Target, a DUF721 domain-containing protein from the Patescibacteria group: MEELKTYLARYKNLKAPHASTIKLLIQTVNDECGITLIEKNVSIRQGGVVLSCHPTVRSELLQNSTHIISLLHKKYNVRISFIR

Starting binder, a nanobody: QVQLQESGGGLVQAGGSLRLSCAASGIPIRDYNMAWYRQTPGKQRERIAIIFTDGSTKYVDSVKGRFTISRDDAKNTMYLQMNSLIPEDTAVYYCNLKATIDDPPEIFWGRGTQVTVSS

The predicted pose of the binder on its target:
Amino acid sequence: MEELKTYLARYKNLKAPHASTIKLLIQTVNDECGITLIEKNVSIRQGGVVLSCHPTVRSELLQNSTHIISLLHKKYNVRISFIR
Amino acid sequence: QVQLQESGGGLVQAGGSLRLSCAASGIPIRDYNMAWYRQTPGKQRERIAIIFTDGSTKYVDSVKGRFTISRDDAKNTMYLQMNSLIPEDTAVYYCNLKATIDDPPEIFWGRGTQVTVSS
């Protein structure tokens, strides 16, 4: 039985459909705001992003949300409707 | 323990210049991105300039060409050179250090220094 290879193949197929969106968001936030996020800080919900991070970090990201959304669309054709 | 201390603010006539300094203690700035923010009463604090650890910079449009952010990692100090000042630049200016790569991540703020530009 190919348990390990099957698990890895299924893991790839079962990855959240937004995994690349999360990575691109983290990269964009770092490049534009100088803020380091990790994947646990970011959830995709109903076409938007929900942040789970320190209040001070979250507040600054929300202040820049329109700009970040625009850059994701322009650079990567990633469409998200909100960051909250 | 970590402290950011702004200096160099004050009253200046329109068209004049000021140089702000932010001296850091308790943390080596060389490892972190840093920024200047400003705030006028009744408005949200605005990031006007950021300097990255590799020396690259970004500015908001309202200050491009007039303000220059810089850092001297050996002196543990960040600067903001402010030229061609206008009354709209009147604000409290805050130093900001983004230690978000650390665990736990943290953002540090200075106490602020007042800049007042008179016409």

The site comprised a target helix ending at Cys33, the loop following it, and another helix carrying Thr56, Val57 and Glu60. The nanobody set its CDR1 and CDR2 against the first helix and loop, and framework residues against the other helix, with CDR3 spanning both. Numbering is sequential along each chain. All structures were computer models, and the effects on binding were predicted from them rather than measured.

## Trial 1

Lys98Ala, in CDR3, was predicted to destabilize the complex. The lysine had rested against target Cys33 and Gly34 and formed a salt bridge with Glu60. Alanine offered neither that reach nor the charge, a possible explanation, but the variant could not be placed reliably. The starting design remained the parent, the best design so far.

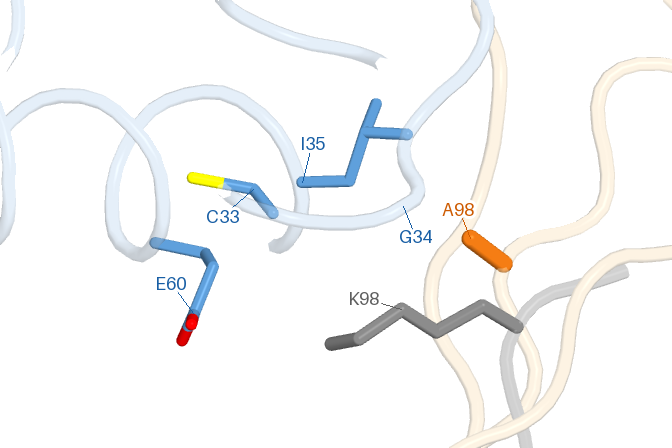
Lys98Ala, with the old side chain in gray, the new one in orange, and target Cys33, Gly34, Ile35 and Glu60 in blue. Throughout, dashed lines are the polar contacts of just the one model drawn; the text counts only contacts that most of the models share.

## Trial 2

Ile107Leu, also in CDR3, was predicted to stabilize the complex and was carried forward. Isoleucine had touched target Thr56 and Val57. Leucine kept both, reached Ile35 and Glu60, and hydrogen-bonded to Thr56 through its backbone. Branching one carbon farther out probably fitted the space between loop and helix more closely. Elsewhere, binder Asp103 paired with target Lys40 and binder Glu106 met target His54, while binder Lys98 lost its salt bridge.

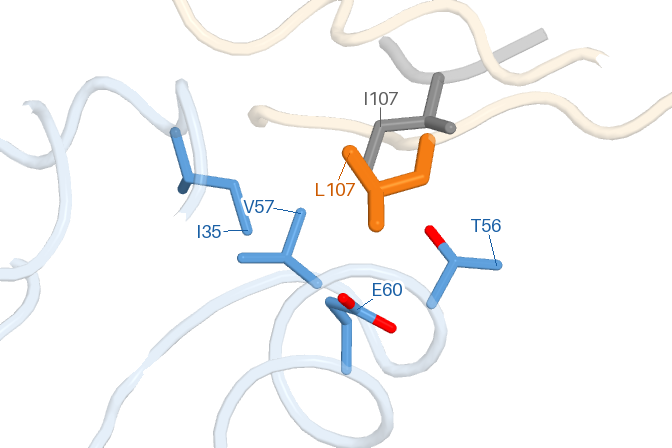
Ile107Leu beside target Ile35, Thr56, Val57 and Glu60.

## Trial 3

Phe52Trp + Asp103Gly, in CDR2 and CDR3, was predicted to stabilize the complex greatly and became the parent. The phenylalanine had touched only target Gly34, whereas tryptophan also covered Asn30 and Asp31 and hydrogen-bonded to Asn30. Glycine gave up the salt bridge to target Lys40.

Binder Arg47, Ile50 and Lys98 gained contacts with target Asn64, Gly34 and Ile35, respectively, while binder Thr100 and Ile101 lost contacts along the target loop. The broad indole plausibly suited the helix end, but neither substitution was tested alone.

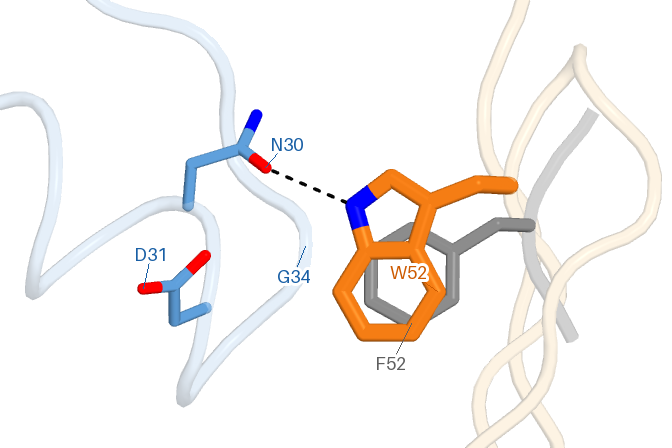
Phe52Trp with target Asn30, Asp31 and Gly34.

## Trial 4

The CDR3 pair Pro105Tyr + Glu106Leu was predicted to destabilize the complex severely. Proline had nestled against target Asn41 and Cys53, with a backbone-to-backbone hydrogen bond to His54. Tyrosine lay against target Ile35, Thr36 and Val57 instead. The new leucine still touched His54 but could not replace the glutamate's hydrogen bond to it, and binder Leu107 lost contact with target Ile35.

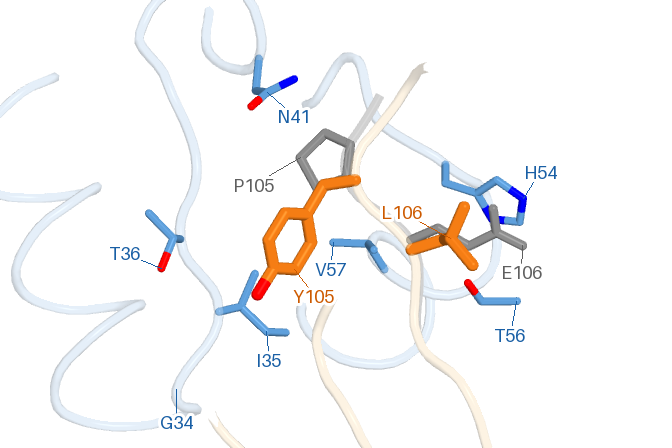
Pro105Tyr + Glu106Leu among target Ile35, Thr36, Asn41, His54 and Val57.

## Trial 5

For Lys58Ile + Leu107Arg, the prediction was a much less stable complex. In CDR2, Lys58 had formed a salt bridge with target Glu32 and a hydrogen bond to the backbone of Asp31. Isoleucine's side chain could do neither, and arginine brought charge to a position suited to nonpolar packing. Either could have mattered, and no dependable model emerged to distinguish them.

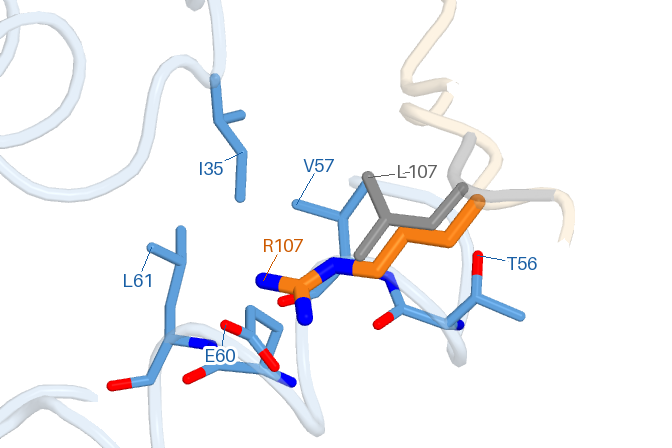
Leu107Arg laid onto the parent's pose, near target Ile35, Thr56, Val57 and Glu60.

## Trial 6

Trp52Tyr + Lys98Phe + Pro105Phe was predicted to destabilize the complex strongly. In this parent, Lys98 hydrogen-bonded to the backbone of target Cys33 and lay along Cys33, Gly34 and Ile35. Phenylalanine had no side-chain donor for that bond, and the binder's indole and proline ring were replaced at the same time. The resulting arrangement was too uncertain to interpret.

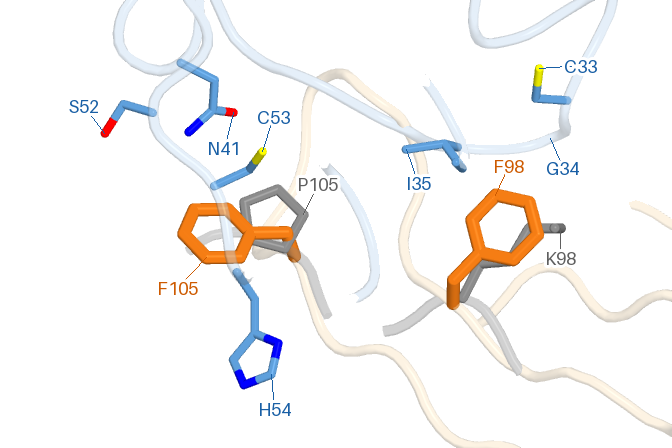
Lys98Phe + Pro105Phe overlaid on the parent's pose, with target Cys33, Gly34, Asn41 and His54.

## Trial 7

Asn33Asp + Ile50Val + Pro105Glu, one substitution in each CDR, brought a large predicted destabilization. Binder Asn33 had hydrogen-bonded to the backbone of target Gly34, and binder Ile50 had covered target Cys33 and Gly34. Shortening the isoleucine and adding carboxylates near an already acidic site may both have hurt, although the new contacts could not be established.

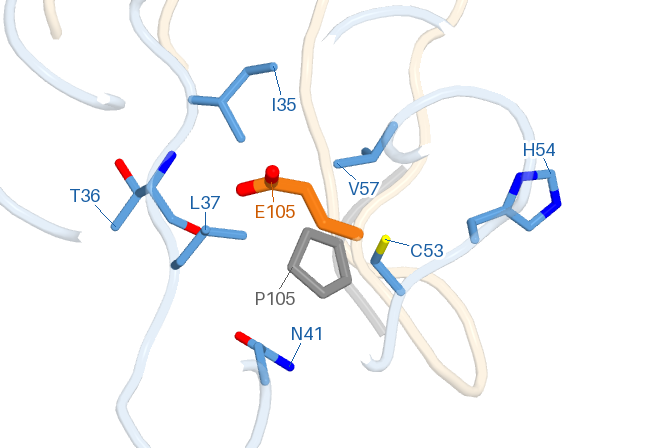
Pro105Glu on the parent's pose, near target Leu37, Asn41, Cys53 and His54.

## Trial 8

With Lys58Tyr + Pro105Leu, the complex was predicted to be far less stable. Tyrosine removed the positive charge facing target Glu32, while leucine removed the ring seated against target Asn41 and Cys53. No convincing binding mode was found, and the two effects could not be separated.

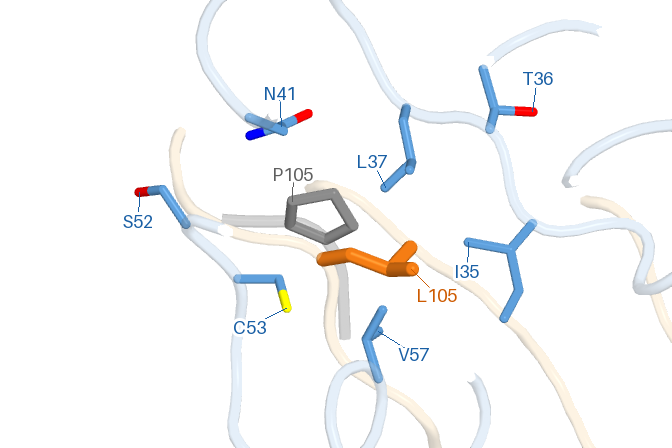
Pro105Leu superimposed on the parent's pose, with target Leu37, Asn41, Cys53 and Val57.

## Trial 9

Pro105Leu + Glu106His was predicted to destabilize the complex sharply. Both original residues had hydrogen-bonded to target His54, so this pair probably disturbed CDR3's hold on that loop. Where the replacements would sit remained unclear.

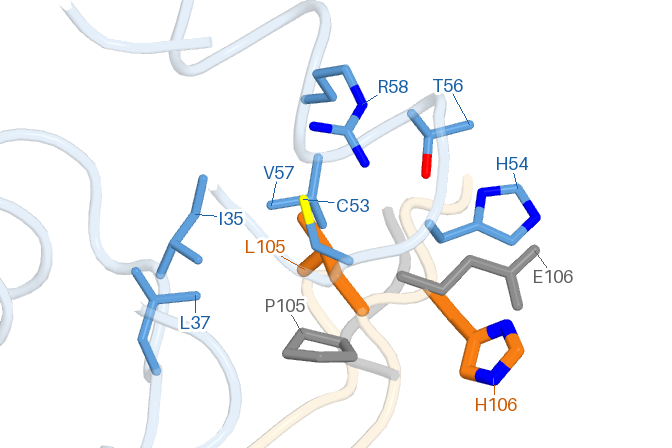
Pro105Leu + Glu106His laid onto the parent's pose, beside target Cys53, His54, Thr56 and Val57.

## Trial 10

Pro105Thr alone was predicted to destabilize the complex greatly. Threonine touched target Ile35 and hydrogen-bonded to the backbone of Thr36, abandoning the proline's contacts with Asn41, Cys53 and His54. Binder Glu106 also lost its hydrogen bond to target His54, and binder Trp52 its packing against target Asn30. Such widespread effects suggested that proline's restricted backbone helped set the shape of CDR3 and the seating of the nanobody.

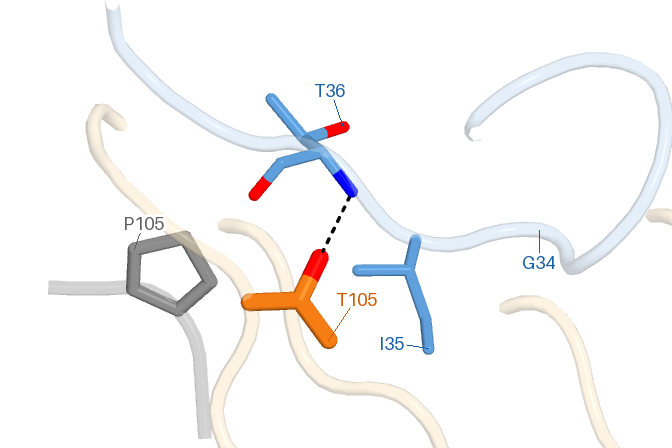
Pro105Thr, with the parent laid onto the new pose, near target Gly34, Ile35 and Thr36.

## Trial 11

Lys58Phe + Lys98Ser + Glu106Ala gave a steep fall in the complex's predicted stability. The original charged side chains had bonded to separate parts of the target: Asp31 and Glu32, the Cys33 backbone, and His54. Losing these dispersed anchors was a plausible cause, though the variant had no trustworthy structure.

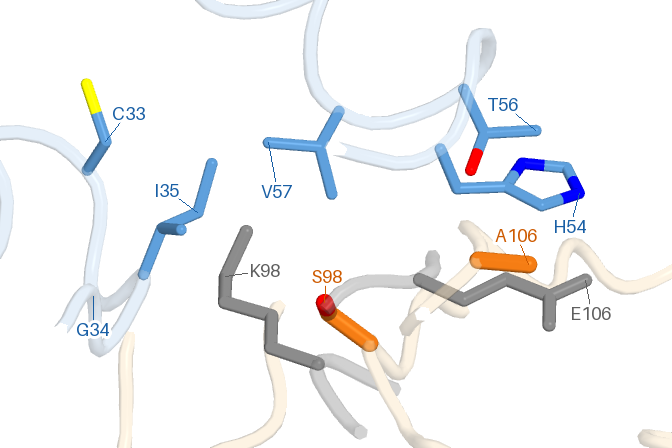
Lys98Ser + Glu106Ala on the parent's pose, with target Cys33, Gly34, Ile35 and His54.

## Trial 12

Leu107Val was predicted to destabilize the complex severely. Leucine had bridged target Ile35 and the helix bearing Thr56, Val57 and Glu60. The variant's contacts were uncertain, but valine is shorter and, like the original isoleucine, branches next to the backbone. The position seemed to require leucine's shape as well as its hydrophobicity.

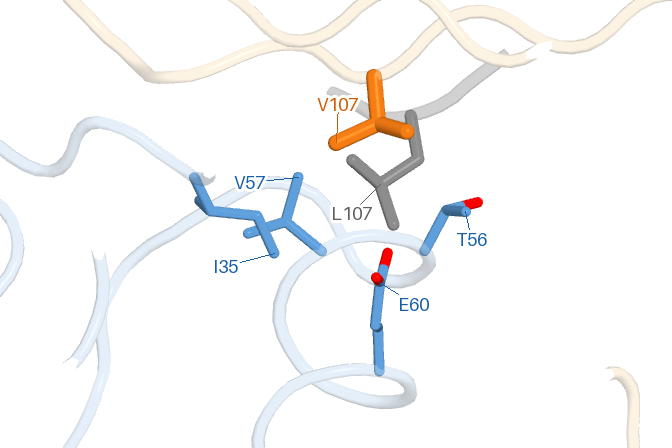
Leu107Val with target Ile35, Thr56, Val57 and Glu60.

## Trial 13

Together, Lys98Phe + Pro104Tyr + Leu107Ile were predicted to destabilize the complex strongly. They removed the lysine's donor to target Cys33, replaced a proline that touched target Cys53, and restored the isoleucine that leucine had outperformed. That reversal probably contributed, but without a reliable placement the roles of the aromatic residues stayed open.

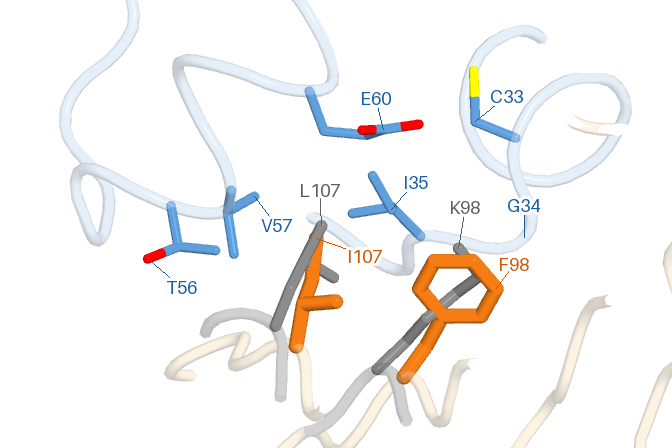
Lys98Phe + Leu107Ile near target Cys33, Ile35, Thr56 and Glu60.

## Trial 14

For Asn33Asp + Ile50Met + Trp52Arg, a large destabilization was predicted. All three binder residues had faced the target stretch from Asn30 to Gly34. Aspartate lacked asparagine's amide donor, and flexible methionine and arginine may have matched this surface less well than the stiffer originals. The modelling settled on no clear arrangement.

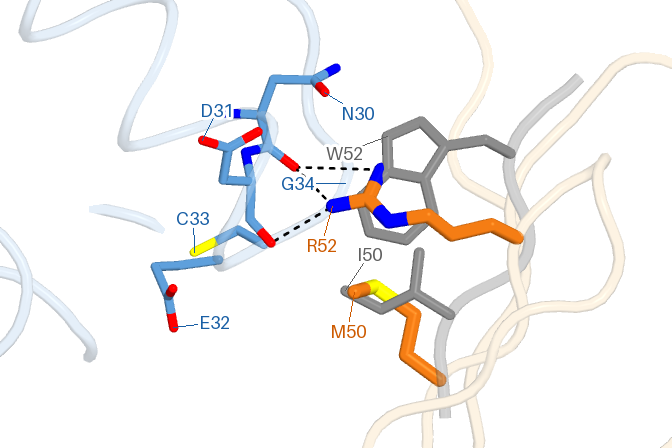
Ile50Met + Trp52Arg beside the target stretch from Asn30 to Gly34.

## Trial 15

On its own, Lys98Ser was predicted to destabilize the complex greatly. Serine was probably too short to reproduce lysine's bond to the target Cys33 backbone, and offered little nonpolar surface to target Ile35. This reading rested on the parent, since the variant could not be positioned with confidence.

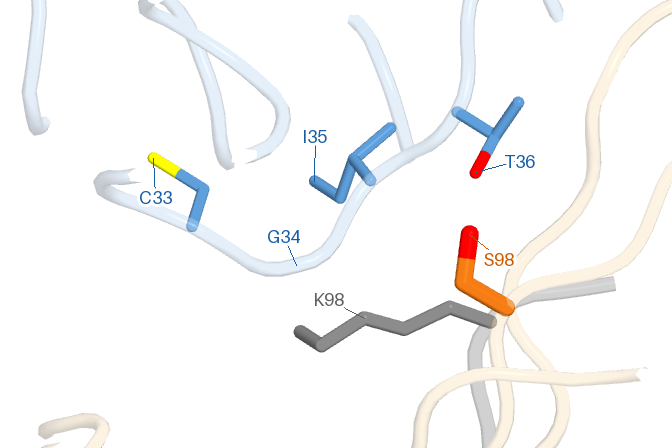
Lys98Ser with target Cys33, Gly34, Ile35 and Thr36.

## Trial 16

Ile50Tyr, in CDR2, left the complex far less stable in the prediction. Isoleucine had lain against target Cys33 and Gly34, where glycine lets a partner approach the backbone closely. A bulky phenol may have crowded that approach, though no credible model was available to show a clash.

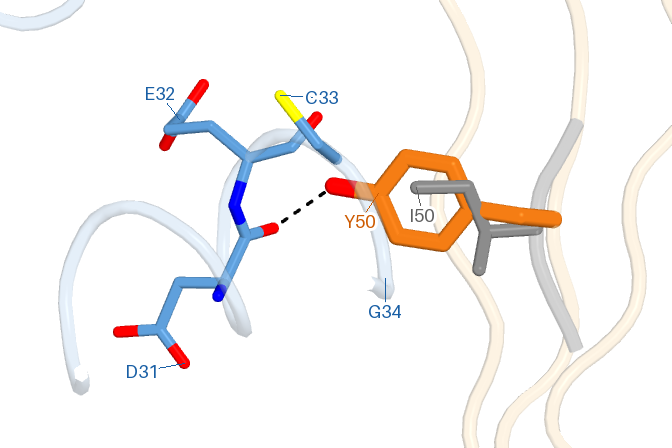
Ile50Tyr beside target Asp31, Glu32, Cys33 and Gly34.

## Trial 17

Tyr32Gln + Lys98Ala + Pro104Trp was predicted to stabilize the complex, and all three were carried forward. Binder position 32, in CDR1, made no persistent target contact before or after. Alanine kept only the contact with target Ile35. Tryptophan exchanged proline's contact with target Cys53 for Ile38 and Lys40, whose aliphatic portions suit a broad ring, and binder Pro105 gained target Leu37.

The new packing may have offset the loss of the lysine, whose replacement by alanine had been unfavorable in the starting design. No variant isolated the source of the gain, however.

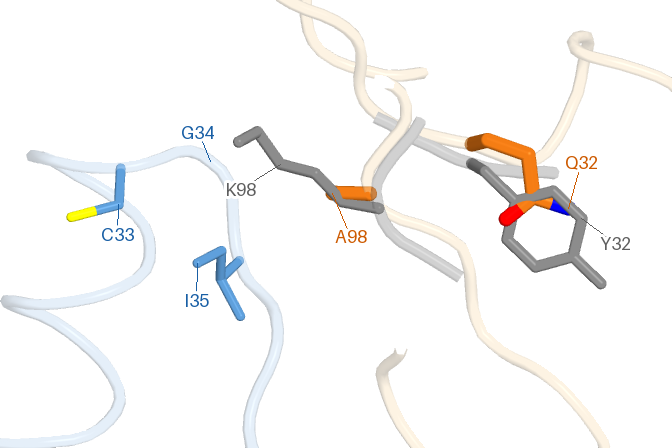
Tyr32Gln + Lys98Ala, shown with target Cys33, Gly34 and Ile35.

## Trial 18

Trp52Thr + Glu106Tyr was predicted to destabilize the complex severely relative to the new parent. Tryptophan had covered target Asn30 and Asp31 and hydrogen-bonded to Asn30, whereas the small threonine made no lasting contact. Tyrosine still leaned on target His54, but without glutamate's hydrogen bond. Both losses may have contributed.

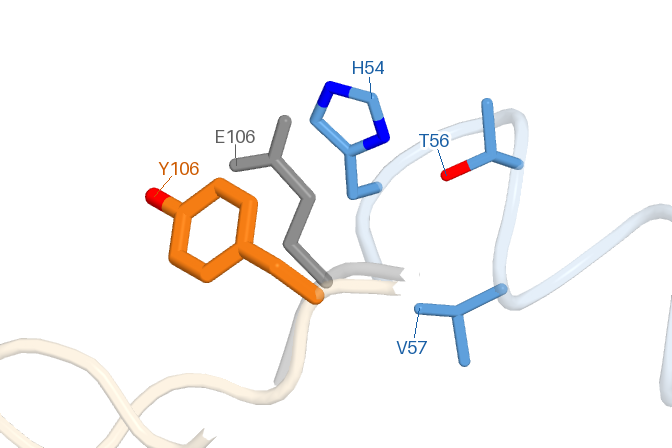
Glu106Tyr near target His54, Thr56 and Val57.

## The final design

The best design came from trial 17 and was predicted to form a far more stable complex than the start. It carried Tyr32Gln + Phe52Trp + Lys98Ala + Asp103Gly + Pro104Trp + Ile107Leu.

Final sequence: QVQLQESGGGLVQAGGSLRLSCAASGIPIRDQNMAWYRQTPGKQRERIAIIWTDGSTKYVDSVKGRFTISRDDAKNTMYLQMNSLIPEDTAVYYCNLAATIDGWPELFWGRGTQVTVSS

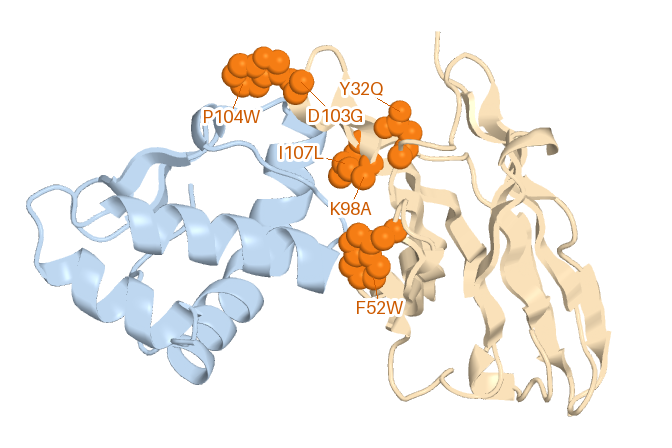
The whole final complex, with the target in pale blue, the binder in pale orange, and side chains that differ from the start as orange spheres.

## What the predictions favored

The clearest preferences came from single substitutions in the binder. The predictions favored leucine at 107, reaching between target Ile35 and the Glu60 helix; proline at 105, finally seated against target Thr36, Leu37, Asn41 and Val57; and isoleucine over tyrosine at 50, against target Cys33 and Gly34.

Combined substitutions gave less direct support to tryptophan at 52 over target Asn30 and Asp31, tryptophan at 104 against target Ile38 and Lys40, lysine at 58 opposite target Glu32, and a hydrogen-bonding glutamate at 106 beside target His54. Binder Asn33 bonded to the target loop. Framework Tyr37, Arg45, Arg47 and Trp109 surrounded target Glu60 but were never varied.

Binder position 98 depended on context: replacing its lysine alone was unfavorable, and alanine was accepted only alongside Gln32 and Trp104. Otherwise, the predictions argued against replacing the binder's Pro105, using a beta-branched residue at 107, putting a bulky ring at 50, or stripping away the polar partners of target Glu32 and His54.